# Designing a minibinder against ribonuclease VapC

Our target is ribonuclease VapC from Planctomycetaceae.

Target sequence: MATSGAYLLDTNILVHLIRRSIVGVAIESQFGLASSLNRCVISVVTVGEMYALAKKLNWGGTRQSNLAQLLGQVVWVDISHPDILAAYGDLDDVSSRSGRTMGKNDVWIAATAKVSGATLLTTDGDFDHLHVSHLNRIRIDSRSGQPLP

Starting binder: QEGNRVTLVKVTKKQFEKNKDKIKEQAKEYLRKYRGVTDEKEVEKLADEYVEEQSARGPKDKDDDDKEFYIFAPYAMLPALAKLGLIKAFDNN

Predicted complex (target, then binder):
Amino acid sequence: MATSGAYLLDTNILVHLIRRSIVGVAIESQFGLASSLNRCVISVVTVGEMYALAKKLNWGGTRQSNLAQLLGQVVWVDISHPDILAAYGDLDDVSSRSGRTMGKNDVWIAATAKVSGATLLTTDGDFDHLHVSHLNRIRIDSRSGQPLP
Amino acid sequence: QEGNRVTLVKVTKKQFEKNKDKIKEQAKEYLRKYRGVTDEKEVEKLADEYVEEQSARGPKDKDDDDKEFYIFAPYAMLPALAKLGLIKAFDNN
């Protein structure tokens, strides 16, 4: 069921992968991530979010090691490209006009997905108002690890 | 280390396909130097996969040769891509 092109992974997807949860295992299997992590991308803002989350959740040595391994395998997309900066402003405005207030990091992630054309994998609905008109996303059920319609 | 940091590079299908072999060679150098890949068969495989994945981001129709799209480019590859004419300098304003 994978699309052509890279997957952009959000923070919640990474948490599932690092925890080796039933959901994380399902995601790895469905999208072939175990053999293709070097083709998966994350935003640099997600790197910062993962470092903060690891502290907030007081992750021990095993999970910190899994985080370091995962971050070393995936590709980090910078946010400084002029088109990403412009898309940030546009998507923030679109979201506000739609009555949706997105977290600032989610706006950066959405801008990266829009400009790059990468398919965003996420477990939450924060990007639903932007799919399909601005970006492509696959929403994953956080309980089963299966794609939602 | 910034070995796995990338940015987006805007290209046309014509530009990418014209330079595809040279982009592959630069990807091989990147893999050897920055990703620590020492097996040349693996370098060849990964470079082919990279080029195929970036090419697939572009339009399929030949009539869209001038349509712009984005590829993911490691920062280490940017000087070589600039030499191929795939990166424009920013204007001084």

Each mutation's effect is inferred from structure prediction, so structures and outcomes alike are computed, not measured.

## A to K at position 56, Y to S at 75, N to D at 92

With these three mutations, the variant comes out behind the starting design, our reference, in the prediction. In the reference, binder Y75 rests against target D78 and hydrogen-bonds to it, while binder A56 grazes target S4 and binder N92 has no lasting partner. The variant cannot be placed reliably on the target. Losing the tyrosine is a plausible cause, but we cannot separate the three.

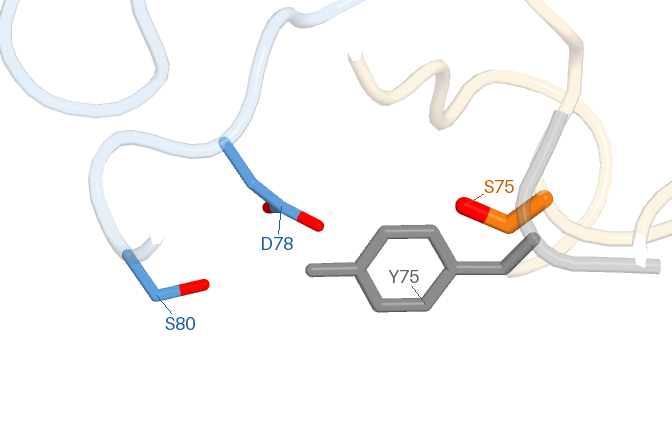
Y to S at position 75 beside target D78 and S80, with the old side chain gray, the new one orange and target residues blue. Throughout, dashed lines are the polar contacts of just the one model drawn; the text follows the consensus of the predictions, so the two can differ.

## R to W at position 5, K to Y at 10, R to Q at 57

This combination is predicted to diminish binding. It removes the positive charges behind two salt bridges, from binder R5 to target D78 and from binder K10 to target D83; binder R57 only brushes the target. No dependable arrangement emerges, so blaming the lost bridges remains an inference.

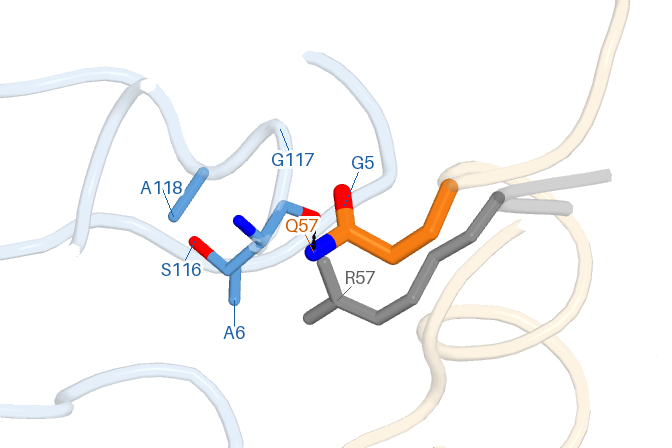
R to Q at position 57, near target G5, A6 and S116 through A118.

## L to N at position 8

Asparagine here is disfavored by the calculation. L8, on the binder's first strand, lies against target I84, V115 and S116. Asparagine hydrogen-bonds to S116 but lets go of the two hydrophobic residues, and binder R35 loses its bond to the backbone of target Q73. A polar amide seems a poor match for this largely nonpolar patch.

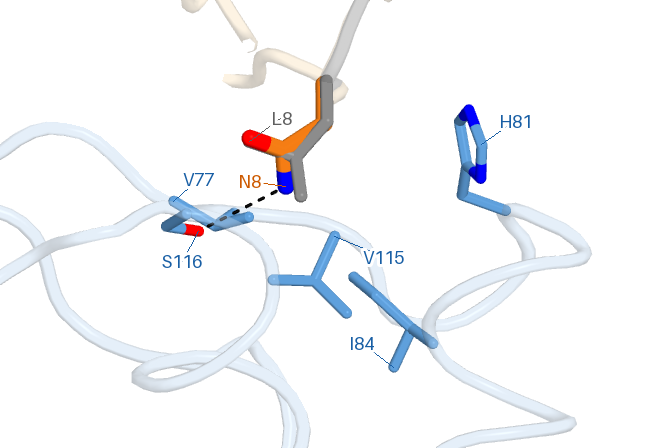
L to N at position 8, facing target I84, V115 and S116.

## R to M at position 57

Methionine at this site in the binder's second helix is predicted to boost binding. Where arginine skims the surface, methionine settles against target G5, G117 and A118. These small residues offer no charge to pair with, which may explain why a flexible, nonpolar side chain suits them. This variant becomes the reference.

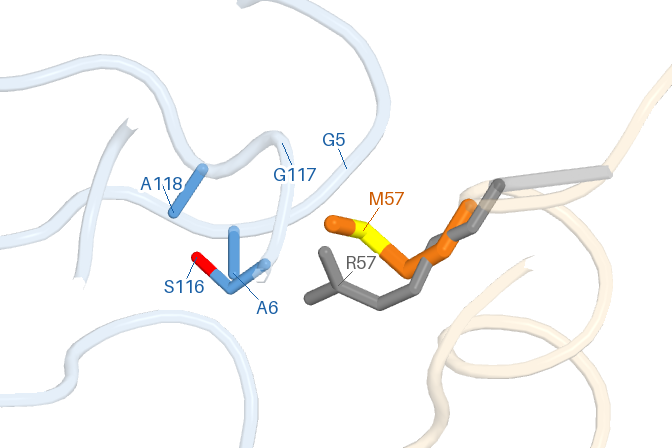
R to M at position 57, beside target G5, G117 and A118.

## F to W at position 72

Tryptophan is predicted to destabilize the complex severely. From the binder's second strand, F72 nestles among target A6, V41, V77 and S116. With tryptophan, the calculation finds no convincing placement for the binder. Both side chains are aromatic, so the likely trouble is the larger ring system or its polar NH group.

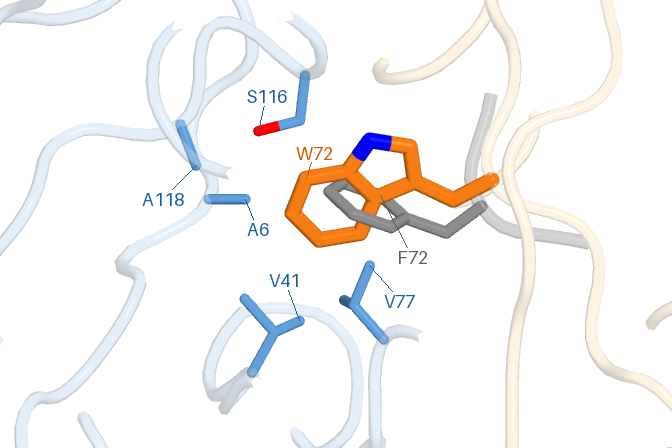
F to W at position 72, among target A6, V41, V77 and S116.

## L to M at position 8, K to D at 10, R to K at 35

Together, these mutations come out far behind in the prediction. They alter binder L8's hydrophobic contact, binder K10's salt bridge to target D83, and binder R35's hydrogen bond to the backbone of target G72. An aspartate facing D83 could be repelled, but without a trustworthy model of the complex we cannot apportion blame.

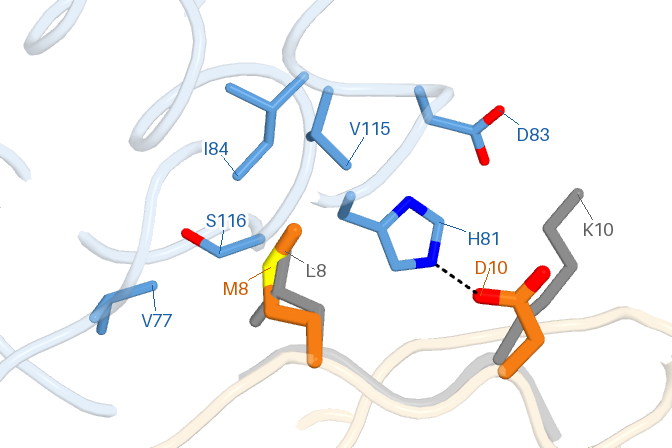
L to M at position 8 and K to D at position 10, near target D83, I84 and V115.

## V to G at position 37, L to R at 46, D to L at 65

This trio is predicted to be beneficial. Binder loop positions 37 and 65 have no persistent target contact before or after, and position 46, in the second helix, only grazes target L37 and N38 either way. The contacts do not explain the gain. All three mutations join M57 in the reference.

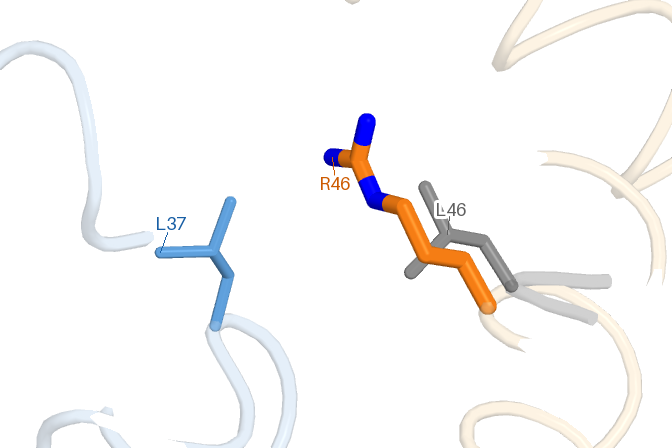
L to R at position 46, beside target L37.

## L to V at position 8

Valine is predicted to be neutral. The shorter side chain trades target I84, V115 and S116 for H81, while binder F72 picks up target A118. Set beside the asparagine result, this suggests that nonpolar character matters more here than the exact partners. The reference keeps leucine.

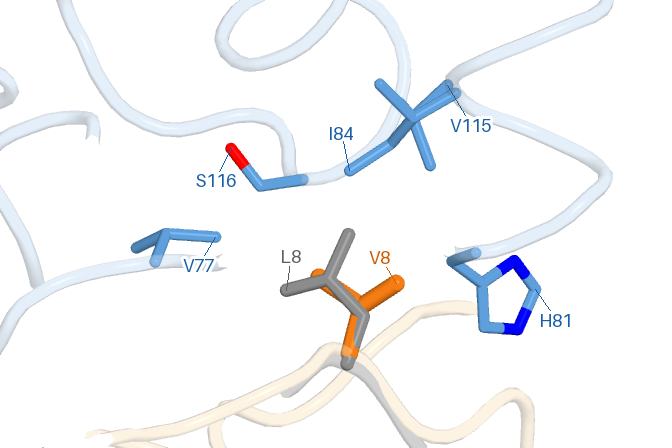
L to V at position 8, with target H81, I84, V115 and S116.

## Y to P at position 75

The calculation disfavors proline in the binder's third helix. Tyrosine's packing and hydrogen bond with target D78 disappear. Farther away, binder N4 stops leaning on target W76, and binder R35 releases the backbone of target G72 and Q73. Proline might disturb the helix, although the earlier serine-containing variant is also consistent with a need for tyrosine itself.

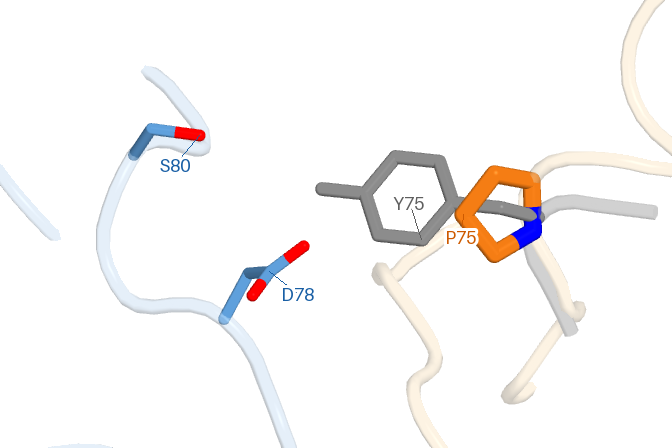
Y to P at position 75, next to target D78 and S80.

## N to Q at position 4

Glutamine leaves predicted binding about the same. This binder loop residue still hydrogen-bonds to the backbone of target L71 and V74, and its own main chain still pairs with target W76. Its bond to target G72 becomes a packing contact, and binder E53 loses a bond to target R39. The longer amide apparently does much the same job, and N4 stays.

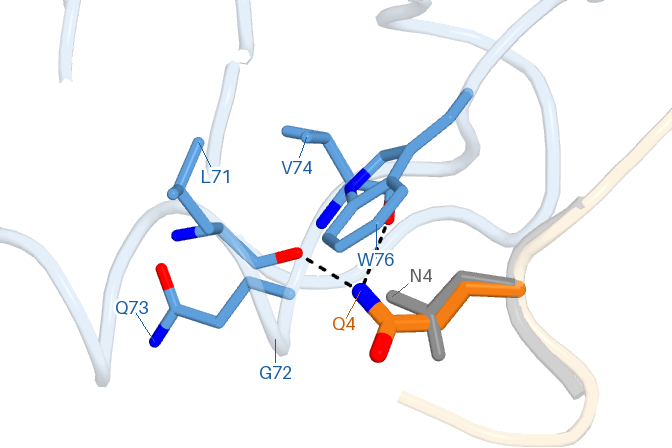
N to Q at position 4, along target L71 through V74 and W76.

## A to S at position 56

With serine, the variant comes out level in the prediction. Like alanine, it sits against target S4, and it adds a hydrogen bond to the backbone of target G5. That bond may merely repay the cost of taking a hydroxyl out of water. Alanine remains in the reference.

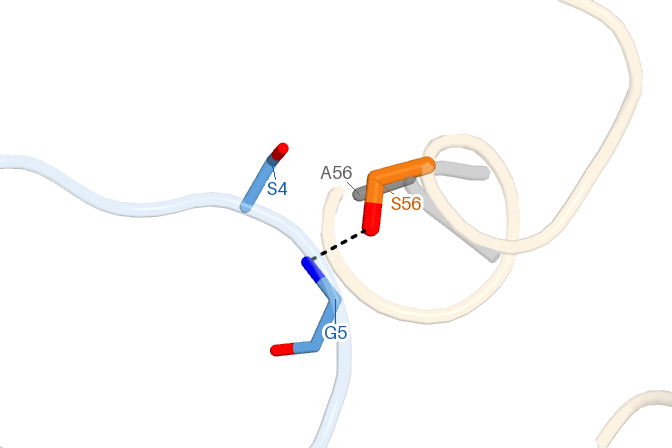
A to S at position 56, beside target S4 and G5.

## R to I at position 35

Isoleucine in this binder loop is predicted to be deleterious. Arginine hydrogen-bonds to the backbone of target G72 and Q73, whereas isoleucine finds no regular partner. Binder N4, Y50 and E53 also lose interactions with target W76, N38 and R39, respectively. The site appears to call for a long hydrogen-bond donor.

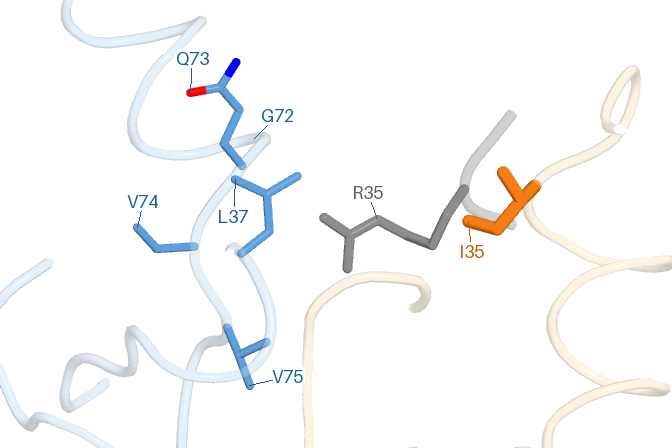
R to I at position 35, near target G72 and Q73.

## E to I at position 53

Isoleucine in the binder's second helix is predicted to stabilize the complex. It gives up glutamate's hydrogen bonds to target S36 and the R39 backbone, stays against target N38 and R39, and reaches target G5 and A6. Nearby, binder E49 gains a hydrogen bond to N38 and binder E52 a salt bridge to R39, while binder Y50 leaves N38. The benefit may come from broader nonpolar packing, with neighbors taking over the polar work. I53 enters the reference.

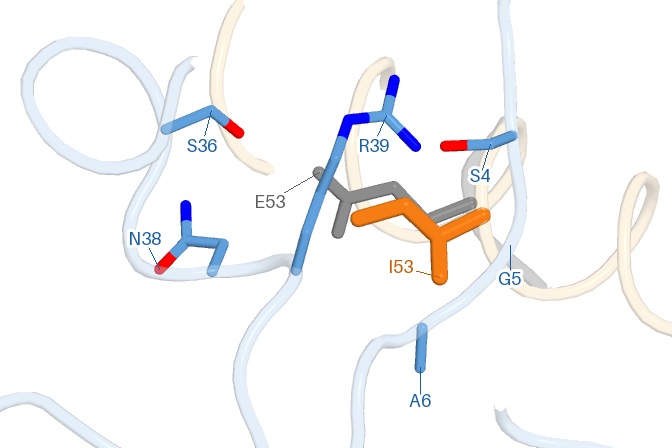
E to I at position 53, with target G5, A6, S36, N38 and R39.

## L to Q at position 8, E to A at 49, F to Y at 72

The calculation strongly disfavors this set. Binder L8 and F72 both gain polar groups where they face largely hydrophobic target surface, and alanine cannot make binder E49's hydrogen bond to target N38. The binder's placement becomes uncertain. Earlier single mutations cast suspicion on positions 8 and 72, but neither is isolated here.

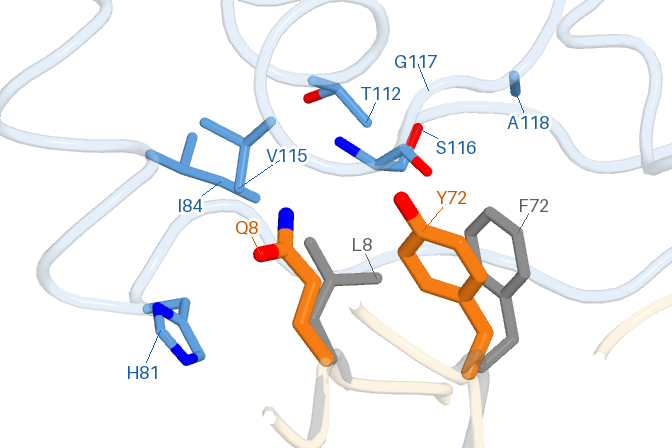
F to Y at position 72 and L to Q at position 8, laid onto the earlier design's pose near target I84, V115 and S116.

## N to T at position 4

Threonine makes no clear difference to predicted binding. Asparagine's side-chain bonds to target L71, G72 and V74 vanish, but the main-chain pairing with target W76 survives. Binder E2 and R5 now touch W76, and binder G3 pairs with the L71 backbone. These gains may offset the losses, which include links from binder R35 to target Q73 and binder E52 to target R39. We keep N4.

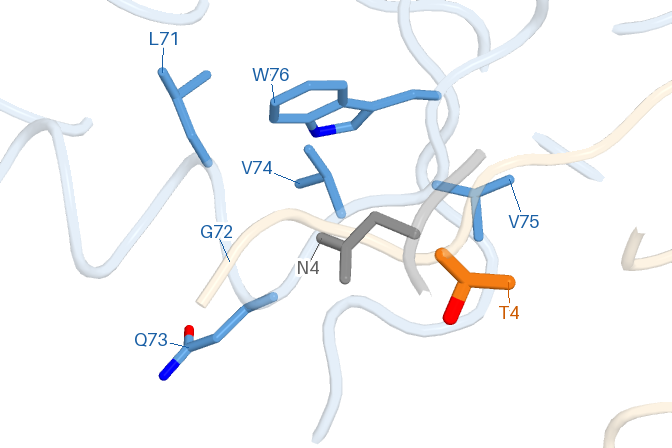
N to T at position 4, along target L71 through W76.

## R to W at position 46

The prediction puts tryptophan on a par with the reference. Arginine hardly reaches target N38, while tryptophan lies against it and forms a hydrogen bond. Other contacts shift both ways: binder E49 gains a bond to target S36, for example, while binder E52 loses its bridge to target R39. The changes may cancel, and R46 stays.

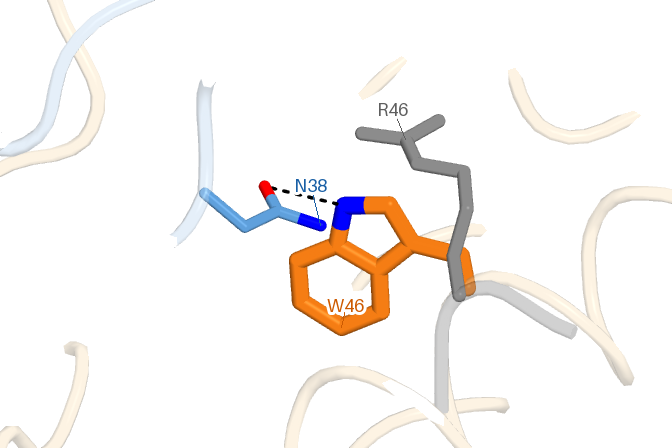
R to W at position 46, beside target N38.

## Q to E at position 1, N to F at 4, Y to V at 70

These mutations are predicted to diminish binding. Binder E1 only brushes target W76. Binder F4 keeps the main-chain pairing with W76 and meets target V75, but lacks asparagine's side-chain hydrogen bonds. Binder V70 touches target S116, giving up tyrosine's bond to target D83 and its packing against D83 and V115. Among other losses, binder V6 no longer pairs with the backbone of target D78. Any of these could contribute, and the reference stands.

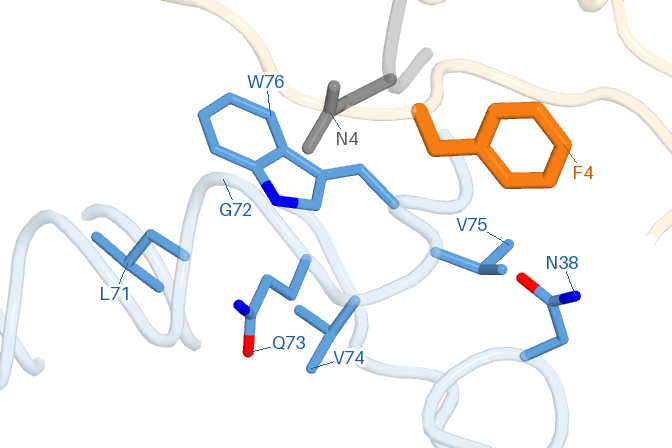
N to F at position 4, near target N38 and L71 through W76.

## What this target wants from a binder

The best design carries V to G at position 37, L to R at 46, E to I at 53, R to M at 57 and D to L at 65. It comes out far ahead of the start in the prediction, with a confidently modelled interface.

Final binder: QEGNRVTLVKVTKKQFEKNKDKIKEQAKEYLRKYRGGTDEKEVEKRADEYVEIQSAMGPKDKDDLDKEFYIFAPYAMLPALAKLGLIKAFDNN

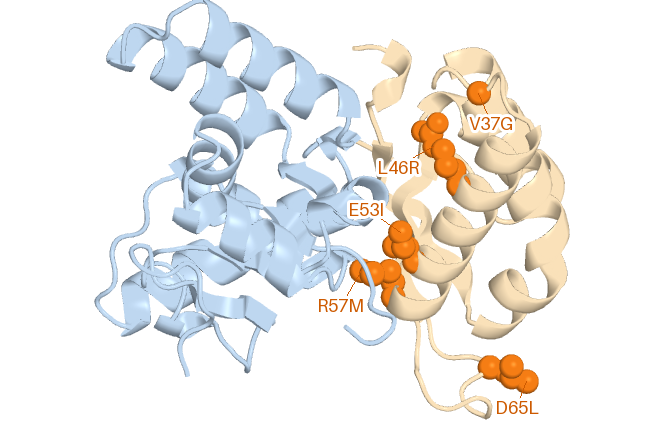
The final complex, with the target pale blue, the binder pale orange and side chains that differ from the start as orange spheres.

The predictions favor a binder whose main chain at positions 4 and 6 pairs with target W76 and D78, supported by nonpolar side chains: V6, leucine or valine at 8, and phenylalanine at 72. They also favor nonpolar I53 and M57 over the original charged residues, against the small target residues G5, A6, G117 and A118.

Around that core, the calculation prefers binder R35 for the backbone of target G72 and Q73, and binder Y75 for target D78. Binder R5, K10 and Y70 complement the acidic target residues D78 and D83, although they are only ever changed in combination with other mutations.

Binder positions 4, 46 and 56 tolerate some variation, and an extra hydrogen bond at 46 or 56 brings no predicted gain. What the predictions argue against is a polar amide at 8, a bulkier ring at 72, proline at 75 and isoleucine at 35.